Redesigning a three-helix-face minibinder against a bacterial DUF4258 domain

The target is a DUF4258 domain-containing protein from Bacteria, a member of a family whose name marks it as a domain of unknown function. The binder is a helical minibinder of 92 residues. Nothing here has been measured: every structure is a model, and each effect on binding is a computational verdict, drawn from how a structure prediction model judged the interface.

Target sequence: MPILERIRYAVREQDYRISAHANEEMSEDYLTSEDVEKILLSGQIKKRFSRDPRGTRYEIAGKSTDGRRANVVCRFLPSQVLSIITAFVEEKDRE

Starting binder sequence: DEEEEEDEEEIYDLAEIVDEIARELGQDDPEARQLLREARAALREFRRARRSRRRRRARREALLKAKALIRRILKNYGPAGLQRYSERYLRQ

In silico complex, binder last:
């Protein structure tokens, strides 16, 4: 199964956990768990980070429910639960 | 920018370490919680720097601050399971 489909399956099964850091970043950008789910279900892998032996991290780029461009960074835990490491909106001046 | 991608990966590593430290502390310890808050703030500052040449320097400074704060927390409170992160960050 392609990794993005595996990520989306975890979201559909509600088999994910939002970290404390992710909650803080989400709060600052007015992102909810609904936004995280939308970004993961409809977005695309933008970057892969593989230096950590605990597993590859995936940065998924998508849109929030209100149309802002946003990113979710996640990886699978040994338990197979998807961990949301952070989520944030792209700053407009970066575009 | 390959340097920016390396900084991003390091920030994600540090964010997970901070989350693990927070779970391991488990207890109300004001000094540890203050250091944890400072590390979290530095991680957020990395993301929030402005988009300019100054922004890249500010992002690198925030990364250095986050590493310093996490190093202090790991020295004082890190369980053995977090030592691999200390080797990665404390020797750099």
């Amino acid at each position: 199964m392609p990794i993005l489909e595996r990520i989306r399956y975890a979201v559909r099964e509600q088999d994910y956990r939002i970290s404390a850091h992710a909650n803080e970043e989400m709060s600052e950008d007015y992102l909810t768990s609904e936004d995280v789910e939308k970004i993961l279900l409809s977005g695309q892998i933008k970057k892969r980070f593989s230096r950590d032996p605990r597993g590859t991290r995936y940065e998924i780029a998508g849109k929030s429910t209100d149309g802002r461009r946003a990113n979710v960074v996640c990886r699978f835990l040994p338990s197979q639960v998807l961990s949301i490491i952070t989520a944030f909106v792209e700053e407009k001046d970066r575009e | 920018d390959e340097e920016e991608e390396e900084d991003e990966e390091e920030i994600y590593d540090l964010a997970e370490i901070v989350d693990e430290i927070a779970r391991e502390l488990g207890q109300d310890d004001p000094e540890a919680r203050q250091l944890l808050r400072e590390a979290r703030a530095a991680l957020r500052e990395f993301r929030r720097a402005r988009r300019s040449r100054r922004r890249r320097r500010a992002r690198r400074e925030a990364l250095l601050k986050a590493k310093a704060l996490i190093r202090r927390i790991l020295k004082n409170y890190g369980p053995a399971g977090l030592q691999r992160y200390s080797e990665r960050y404390l020797r750099q």

The site on the target has two distinct regions. One is a strand surface with neighbouring loops, where the positive residues R17, K47, R51, R54, R57 and R75 surround a nonpolar patch of F49, V73, I85 and F88, with T86 alongside. The other is a helix carrying H21 and the acids E24, E25 and E28. In the starting model, the binder's helix 1 lies over the first region with many acidic side chains, and its helix 2 brings arginines to the second. Helix 4 touches the edge near the target's R54. Each design below changes the parent sequence, meaning the best design so far. A design that ranks higher becomes the new parent; otherwise the parent stays.

1. The first mutation is Y12->M, in the middle of helix 1. In the parent sequence, the binder's Y12 lies against the target's F49, V73 and T86 and hydrogen-bonds to its E59. The methionine design ranks far lower, and the parent is kept. The model no longer gives a reliable placement for the binder, so there are no new contacts to read. A likely reason is that methionine, though nonpolar, has neither the aromatic ring nor the hydroxyl that tyrosine offers this mixed surface.

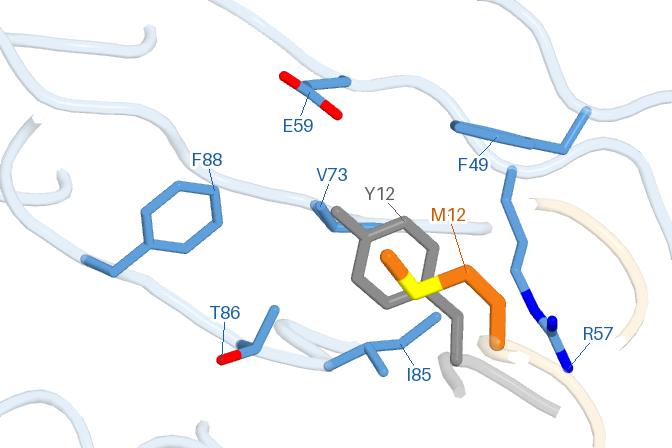
Close-up of Y12->M, with the old side chain in gray, the new one in orange and target residues including F49, E59, V73 and T86 in blue. These views use one predicted model apiece and draw its polar contacts as dashes; some don't hold up in repeat predictions, and the text doesn't count them.

2. Next comes A15->S, one helical turn further along helix 1. The parent's A15 is a small residue resting against the target's H21. Serine adds only a hydroxyl, yet the design is predicted to bind far worse and is dropped. Again the binder's position cannot be trusted, so the model shows no replacement contact. The added polar group may be poorly accommodated at this close approach, though the contacts alone cannot establish that.

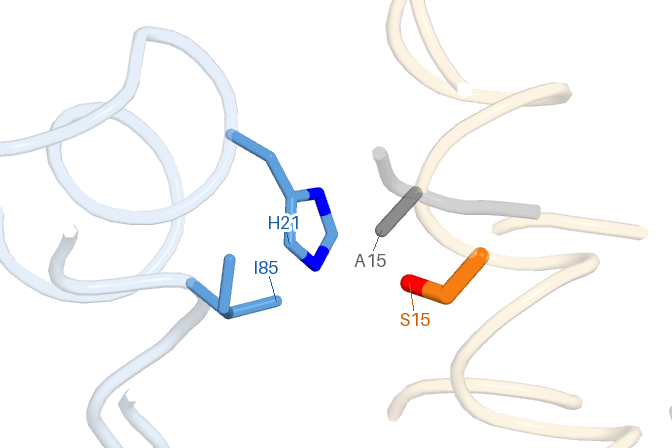
Close-up of A15->S with the target's H21 and I85.

3. In helix 2, the mutation A49->V enlarges a small side chain that has only marginal contact with the target's E91. The predicted effect is neutral: the design ranks level with the parent sequence, which stays. V49 makes no lasting contact of its own. Elsewhere, the binder's E9 gains a hydrogen bond to the backbone of the target's D52 and Y12 reaches R57 and I85, while R48 loses its salt bridges with E25 and D29. A position at the rim probably has little direct influence.

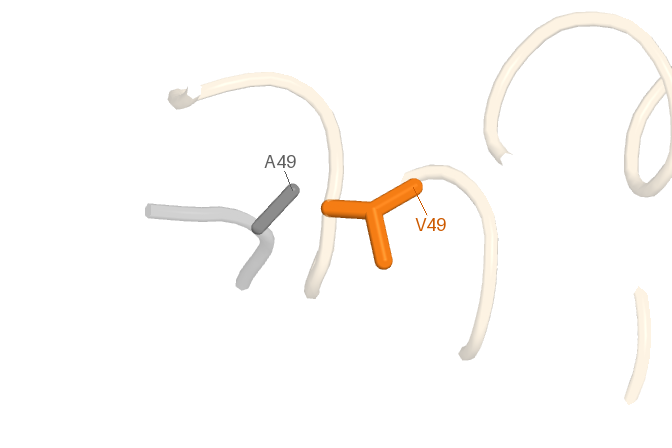
Close-up of A49->V, where no target residue is close enough to be drawn.

4. The mutation E5->D shortens an acid near the start of helix 1. In the parent, E5 lies along the side chain of the target's K47 without forming a salt bridge. The aspartate design ranks higher and becomes the new parent. D5 keeps the contact with K47 and adds a salt bridge to it, while the binder's Y12 also touches R57 and D19 hydrogen-bonds to the backbone of H21. The new pairing of opposite charges is a plausible reason for the gain.

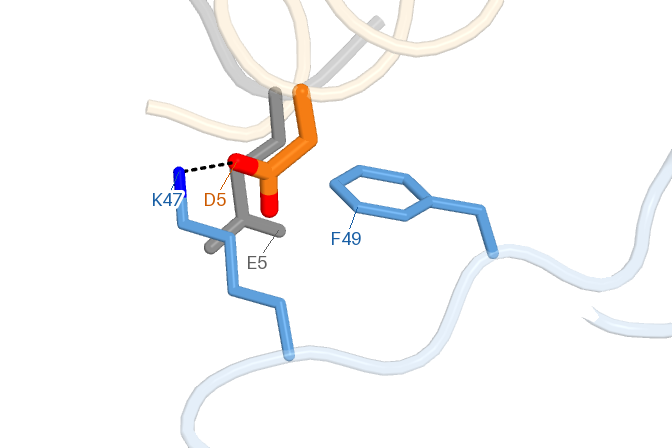
Close-up of E5->D with the target's K47 and F49.

5. With D5 in place, R50->V replaces a long, positive side chain in helix 2 with a short, nonpolar one. R50 had only a glancing contact with the target's E91. This design, too, is predicted to bind better, and it becomes the parent sequence. V50 itself has no steady contact. The binder's E8 now lies against K47, and D19 shifts its hydrogen bond from the backbone of H21 to that of A20, but D13 loses a salt bridge with R54. These mixed changes do not explain the improvement.

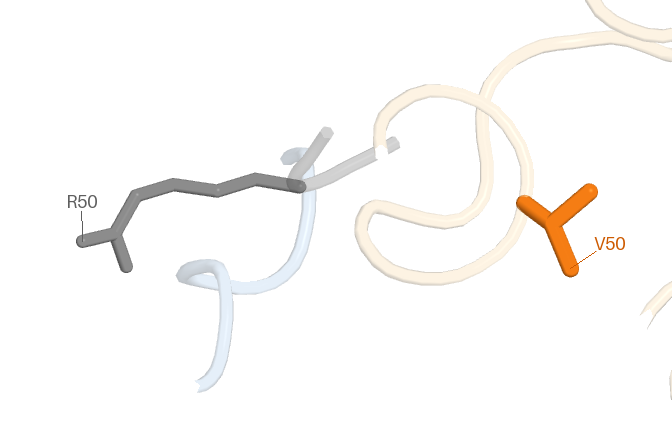
Close-up of R50->V, with the old binder laid onto the new pose and no target residue close enough to be drawn.

6. D13->H returns to helix 1. The parent's D13 forms salt bridges with the target's R51 and R57, but also sits near the like-charged D52. The histidine design holds level with the parent, without displacing it. H13 hydrogen-bonds to D52, and the binder's E6 picks up a salt bridge with R51; against that, Y12 loses its hydrogen bond to E59 and E16 its salt bridge with R54. Relief from the acid-acid repulsion may offset the lost arginine pairing.

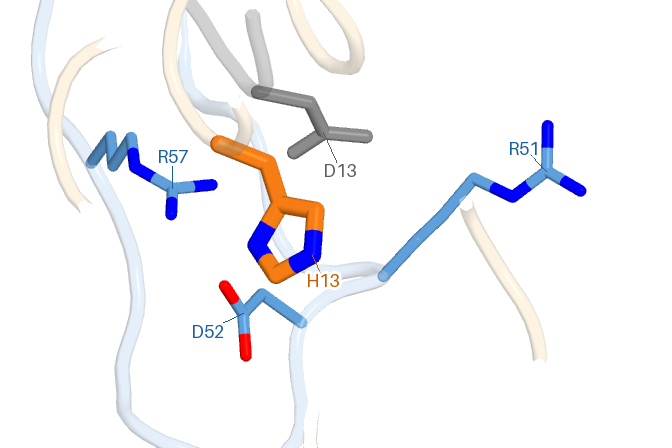
Close-up of D13->H with the target's R51, D52 and R57.

7. The mutation E9->D shortens another helix 1 acid. E9 rests on the target's F49 and R51, and its side chain hydrogen-bonds to the backbone of S50 and R51. Predicted binding is essentially unchanged, so the parent sequence remains. D9 still touches F49, gives up the backbone hydrogen bonds and forms a salt bridge with R57. Keeping a negative charge in this arginine-rich area probably compensates for the shorter reach.

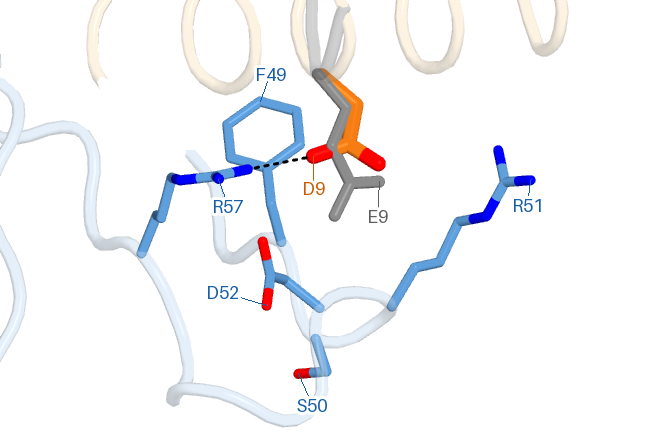
Close-up of E9->D with the target's F49, S50, R51, D52 and R57.

8. E16->R reverses a charge in helix 1. The parent's E16 makes salt bridges with the target's R54, R57 and R75 and lies against R75 and I85, with D52 as its one like-charged neighbour. The arginine design ranks far lower and is set aside. No dependable interface is modelled. The probable cause is repulsion, since a positive side chain now faces three target arginines that previously had an acid to pair with.

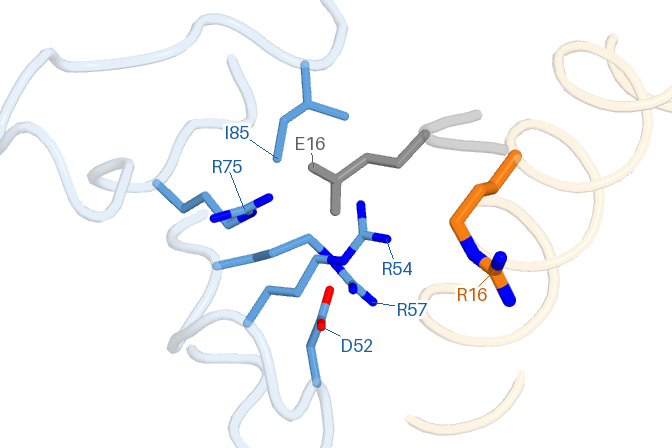
Close-up of E16->R with the target's D52, R54, R57, R75 and I85.

9. At the alanine beside the target's H21, the mutation is now A15->R, which puts a long, charged side chain where the parent has a methyl group. The design is predicted to be far worse than the parent, which stays. As with serine here, the binder is not placed with confidence. Arginine is both much larger than alanine and charged, and either property could be unwelcome at this tight spot.

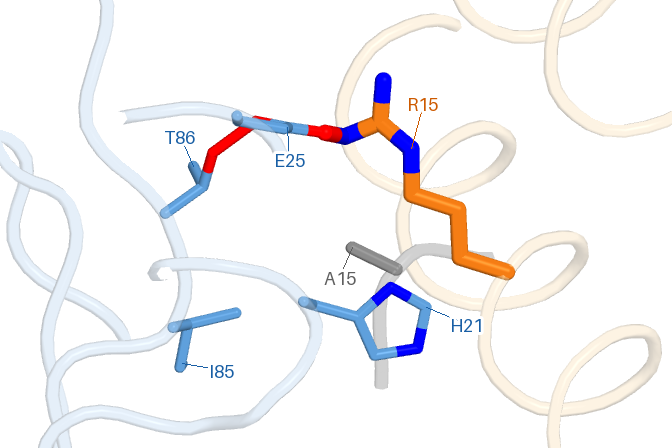
Close-up of A15->R with the target's H21, E25, I85 and T86.

10. E8->W swaps an acid on helix 1 for a large aromatic. E8 forms a salt bridge with the target's K47 and lies against K47 and F49, but it is also near the like-charged E59. Here predicted binding is weaker, and the parent is retained. W8 does contact two target aromatics, F49 and F88, and the binder's E9 and R40 gain salt bridges with R57 and E24. Those additions do not make up the difference; the bulk of the indole is a likely problem.

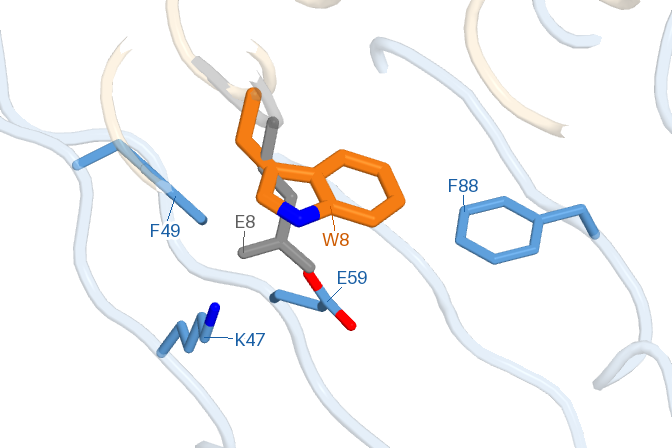
Close-up of E8->W with the target's K47, F49, E59 and F88.

11. The same position is then cut back to a methyl group by E8->A, removing the salt bridge with the target's K47 along with the acid's proximity to E59. The mutation is predicted to be harmless, but it brings no gain, so E8 stays. A8 still touches F49. Around it, the binder's R44 gains a salt bridge with E24, while E16 loses one with R54. Losing an attraction to K47 and a repulsion from E59 together may leave the balance nearly even.

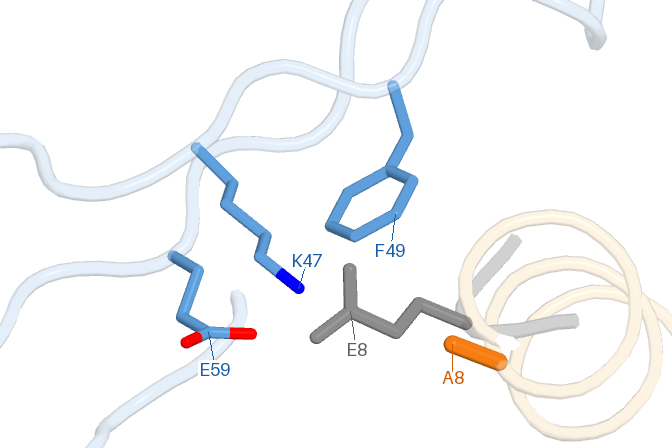
Close-up of E8->A with the target's K47, F49 and E59.

12. On helix 2, R40->K exchanges one positive residue for another. In the parent, R40 lies against the target's E24. The lysine design ranks higher and becomes the new parent sequence. K40 has no steady contact of its own, while the binder's R44 now touches E24, D5 lies against K47 and Y12 reaches I85. Yet Y12 loses its hydrogen bond to E59, and E16 its salt bridge with R54. The contacts leave the preference for lysine unexplained.

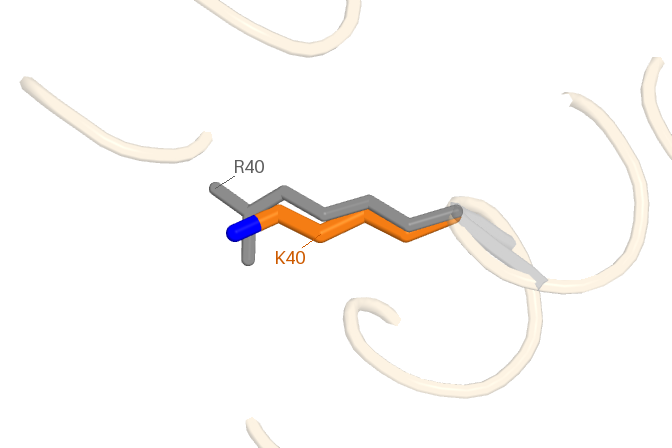
Close-up of R40->K, with the old binder laid onto the new pose and no target residue close enough to be drawn.

13. R47->N, also in helix 2, changes a residue whose parent side chain forms salt bridges with the target's E25 and E28. The asparagine design is predicted to bind worse, and R47 is kept. N47 manages a hydrogen bond to E25, but the contact with E28 is gone, as is the one between the binder's R44 and E24. Asparagine is shorter and uncharged, so it probably answers this acidic helix less well than arginine does.

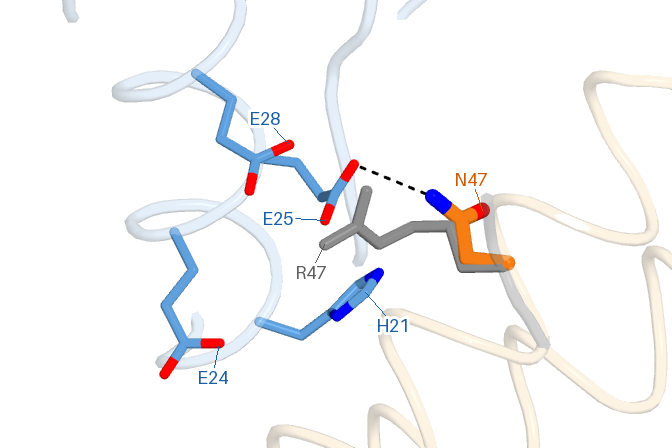
Close-up of R47->N with the target's H21, E24, E25 and E28.

14. E8->K reverses the charge at a position that, in the current parent, forms a salt bridge with the target's K47, touches F49 and sits near E59. This design ranks lower, leaving the parent in place. K8 keeps F49 and forms a salt bridge with E59, so it does find an opposite charge. It also places a positive group near K47, and that repulsion may outweigh the new pairing. The binder's Y12 loses its contact with T86 as well.

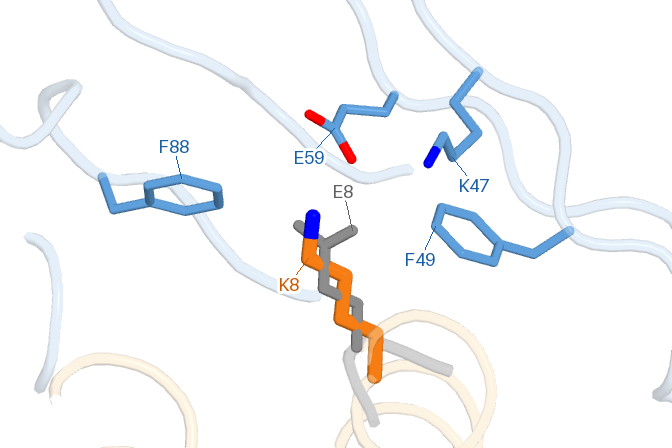
Close-up of E8->K with the target's K47, F49, E59 and F88.

15. E9->Q keeps the approximate size of the side chain but removes its charge. The parent's E9 touches the target's F49 and R51 and hydrogen-bonds to the backbone of S50 and R51. The two sequences rank about equally, and glutamate is retained. Q9 keeps only its contact with F49, while the binder's D5 newly touches that same phenylalanine. The surviving contact may be enough, since neither the charge nor the backbone hydrogen bonds appear essential in the prediction.

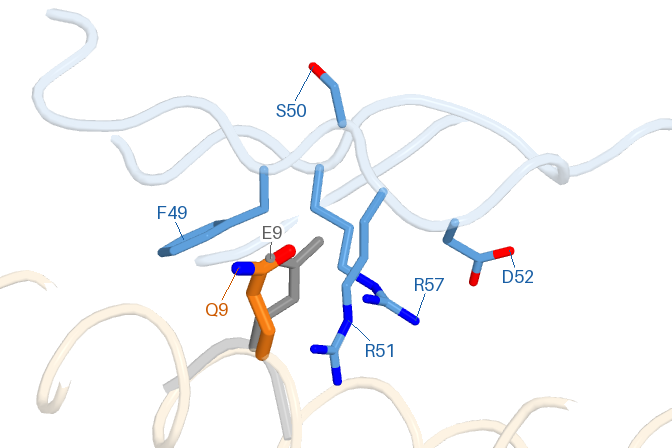
Close-up of E9->Q with the target's F49, S50, R51, D52 and R57.

16. Helix 4 is next, with R84->A. In the starting model this arginine was near the target's like-charged R54, but in the current parent it has no steady contact. Trimming it to alanine makes no appreciable predicted difference, and the parent stays. A84 has no steady contact either, which fits a side chain that contributes little directly.

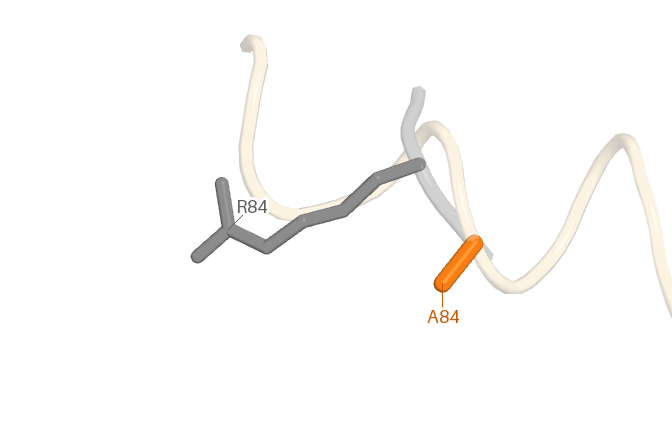
Close-up of R84->A, where no target residue is close enough to be drawn.

17. Its neighbour is altered by Y85->E, an aromatic replaced by an acid. Y85 first touched and hydrogen-bonded to the target's R54, but that contact is absent from the current parent. Predicted binding barely moves, so the tyrosine remains. E85 finds no steady partner, although the binder's Y89 now touches R54 and R47 touches H21. With no direct contact before or after, a small effect is unsurprising.

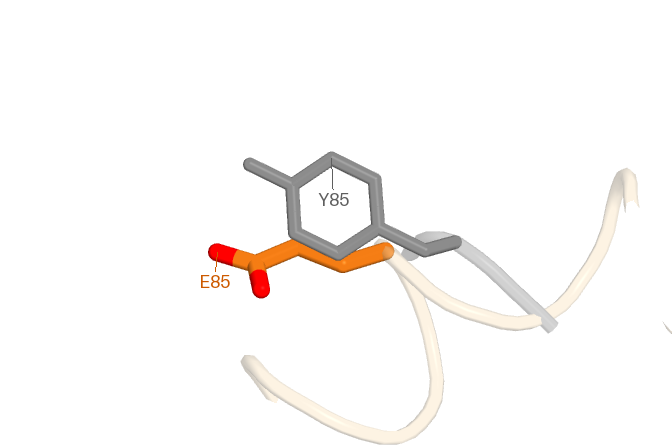
Close-up of Y85->E, where no target residue is close enough to be drawn.

18. A15->I tests a larger but still nonpolar side chain against the target's H21. The result is a far lower rank, and alanine is kept. This time the contacts can be read: I15 touches both H21 and T86, and the binder's K40 gains a salt bridge with E24. However, Y12 loses I85, L43 loses H21 and R44 loses E24. The extra bulk probably disturbs the close fit, even though it adds a contact of its own.

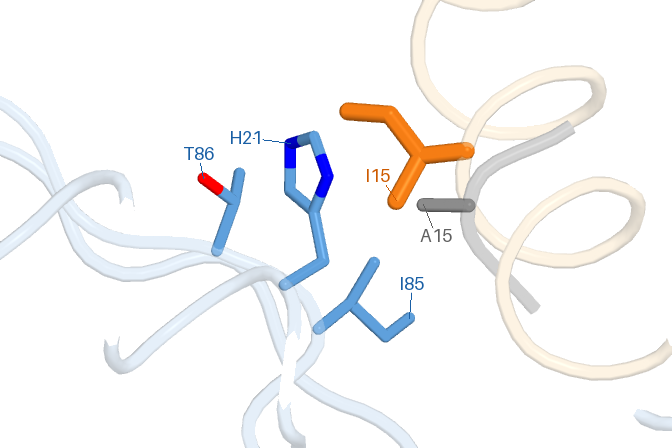
Close-up of A15->I with the target's H21, I85 and T86.

The best design overall carries E5->D, R50->V and R40->K, and it ranks far higher than the starting design. Each of the three was predicted to be helpful when added alone to its parent.

Final binder sequence: DEEEDEDEEEIYDLAEIVDEIARELGQDDPEARQLLREAKAALREFRRAVRSRRRRRARREALLKAKALIRRILKNYGPAGLQRYSERYLRQ

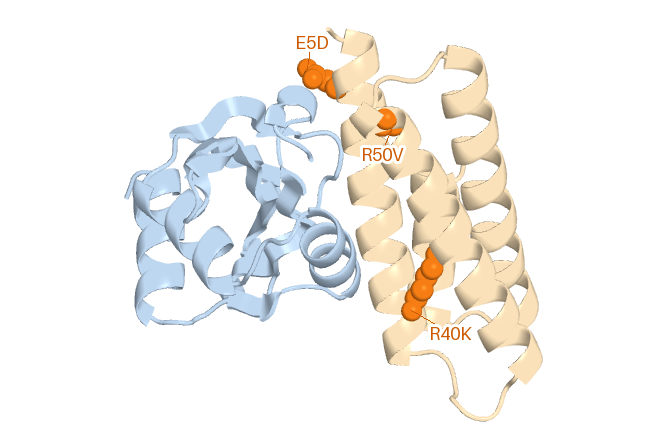
The whole final complex, with the target in pale blue, the binder in pale orange and the side chains that differ from the start as orange spheres.

What the predictions favor for this target is a helix that matches its positive strand surface with acids while keeping a snug nonpolar center. Position 15 is the most clearly defined: alanine is preferred beside the target's H21, and serine, arginine and isoleucine are all far worse, so both added polarity and added bulk are best avoided. Position 12 favors tyrosine over methionine, the only alternative tried. Position 16 wants an acid facing R57 and R75; arginine there is strongly disfavored.

The surrounding acids are not all equally demanding. At position 5, aspartate is preferred to glutamate beside K47. Position 8 accepts glutamate or alanine, but tryptophan and lysine are worse, which argues against large aromatic or positive side chains there. Position 9 tolerates glutamate, aspartate or glutamine, and position 13 tolerates aspartate or histidine.

Facing the target's acidic helix, position 47 favors a long, positive arginine over asparagine. Lysine at 40 and valine at 50 are also favored, but their contacts do not explain why, so they are weak grounds for a general rule. Changes at 49, 84 and 85 make little predicted difference, which makes these positions poor places to seek large gains. The final model also pairs the binder's E10, D19 and E20 with target arginines, but no mutation tested those residues, so their importance remains open.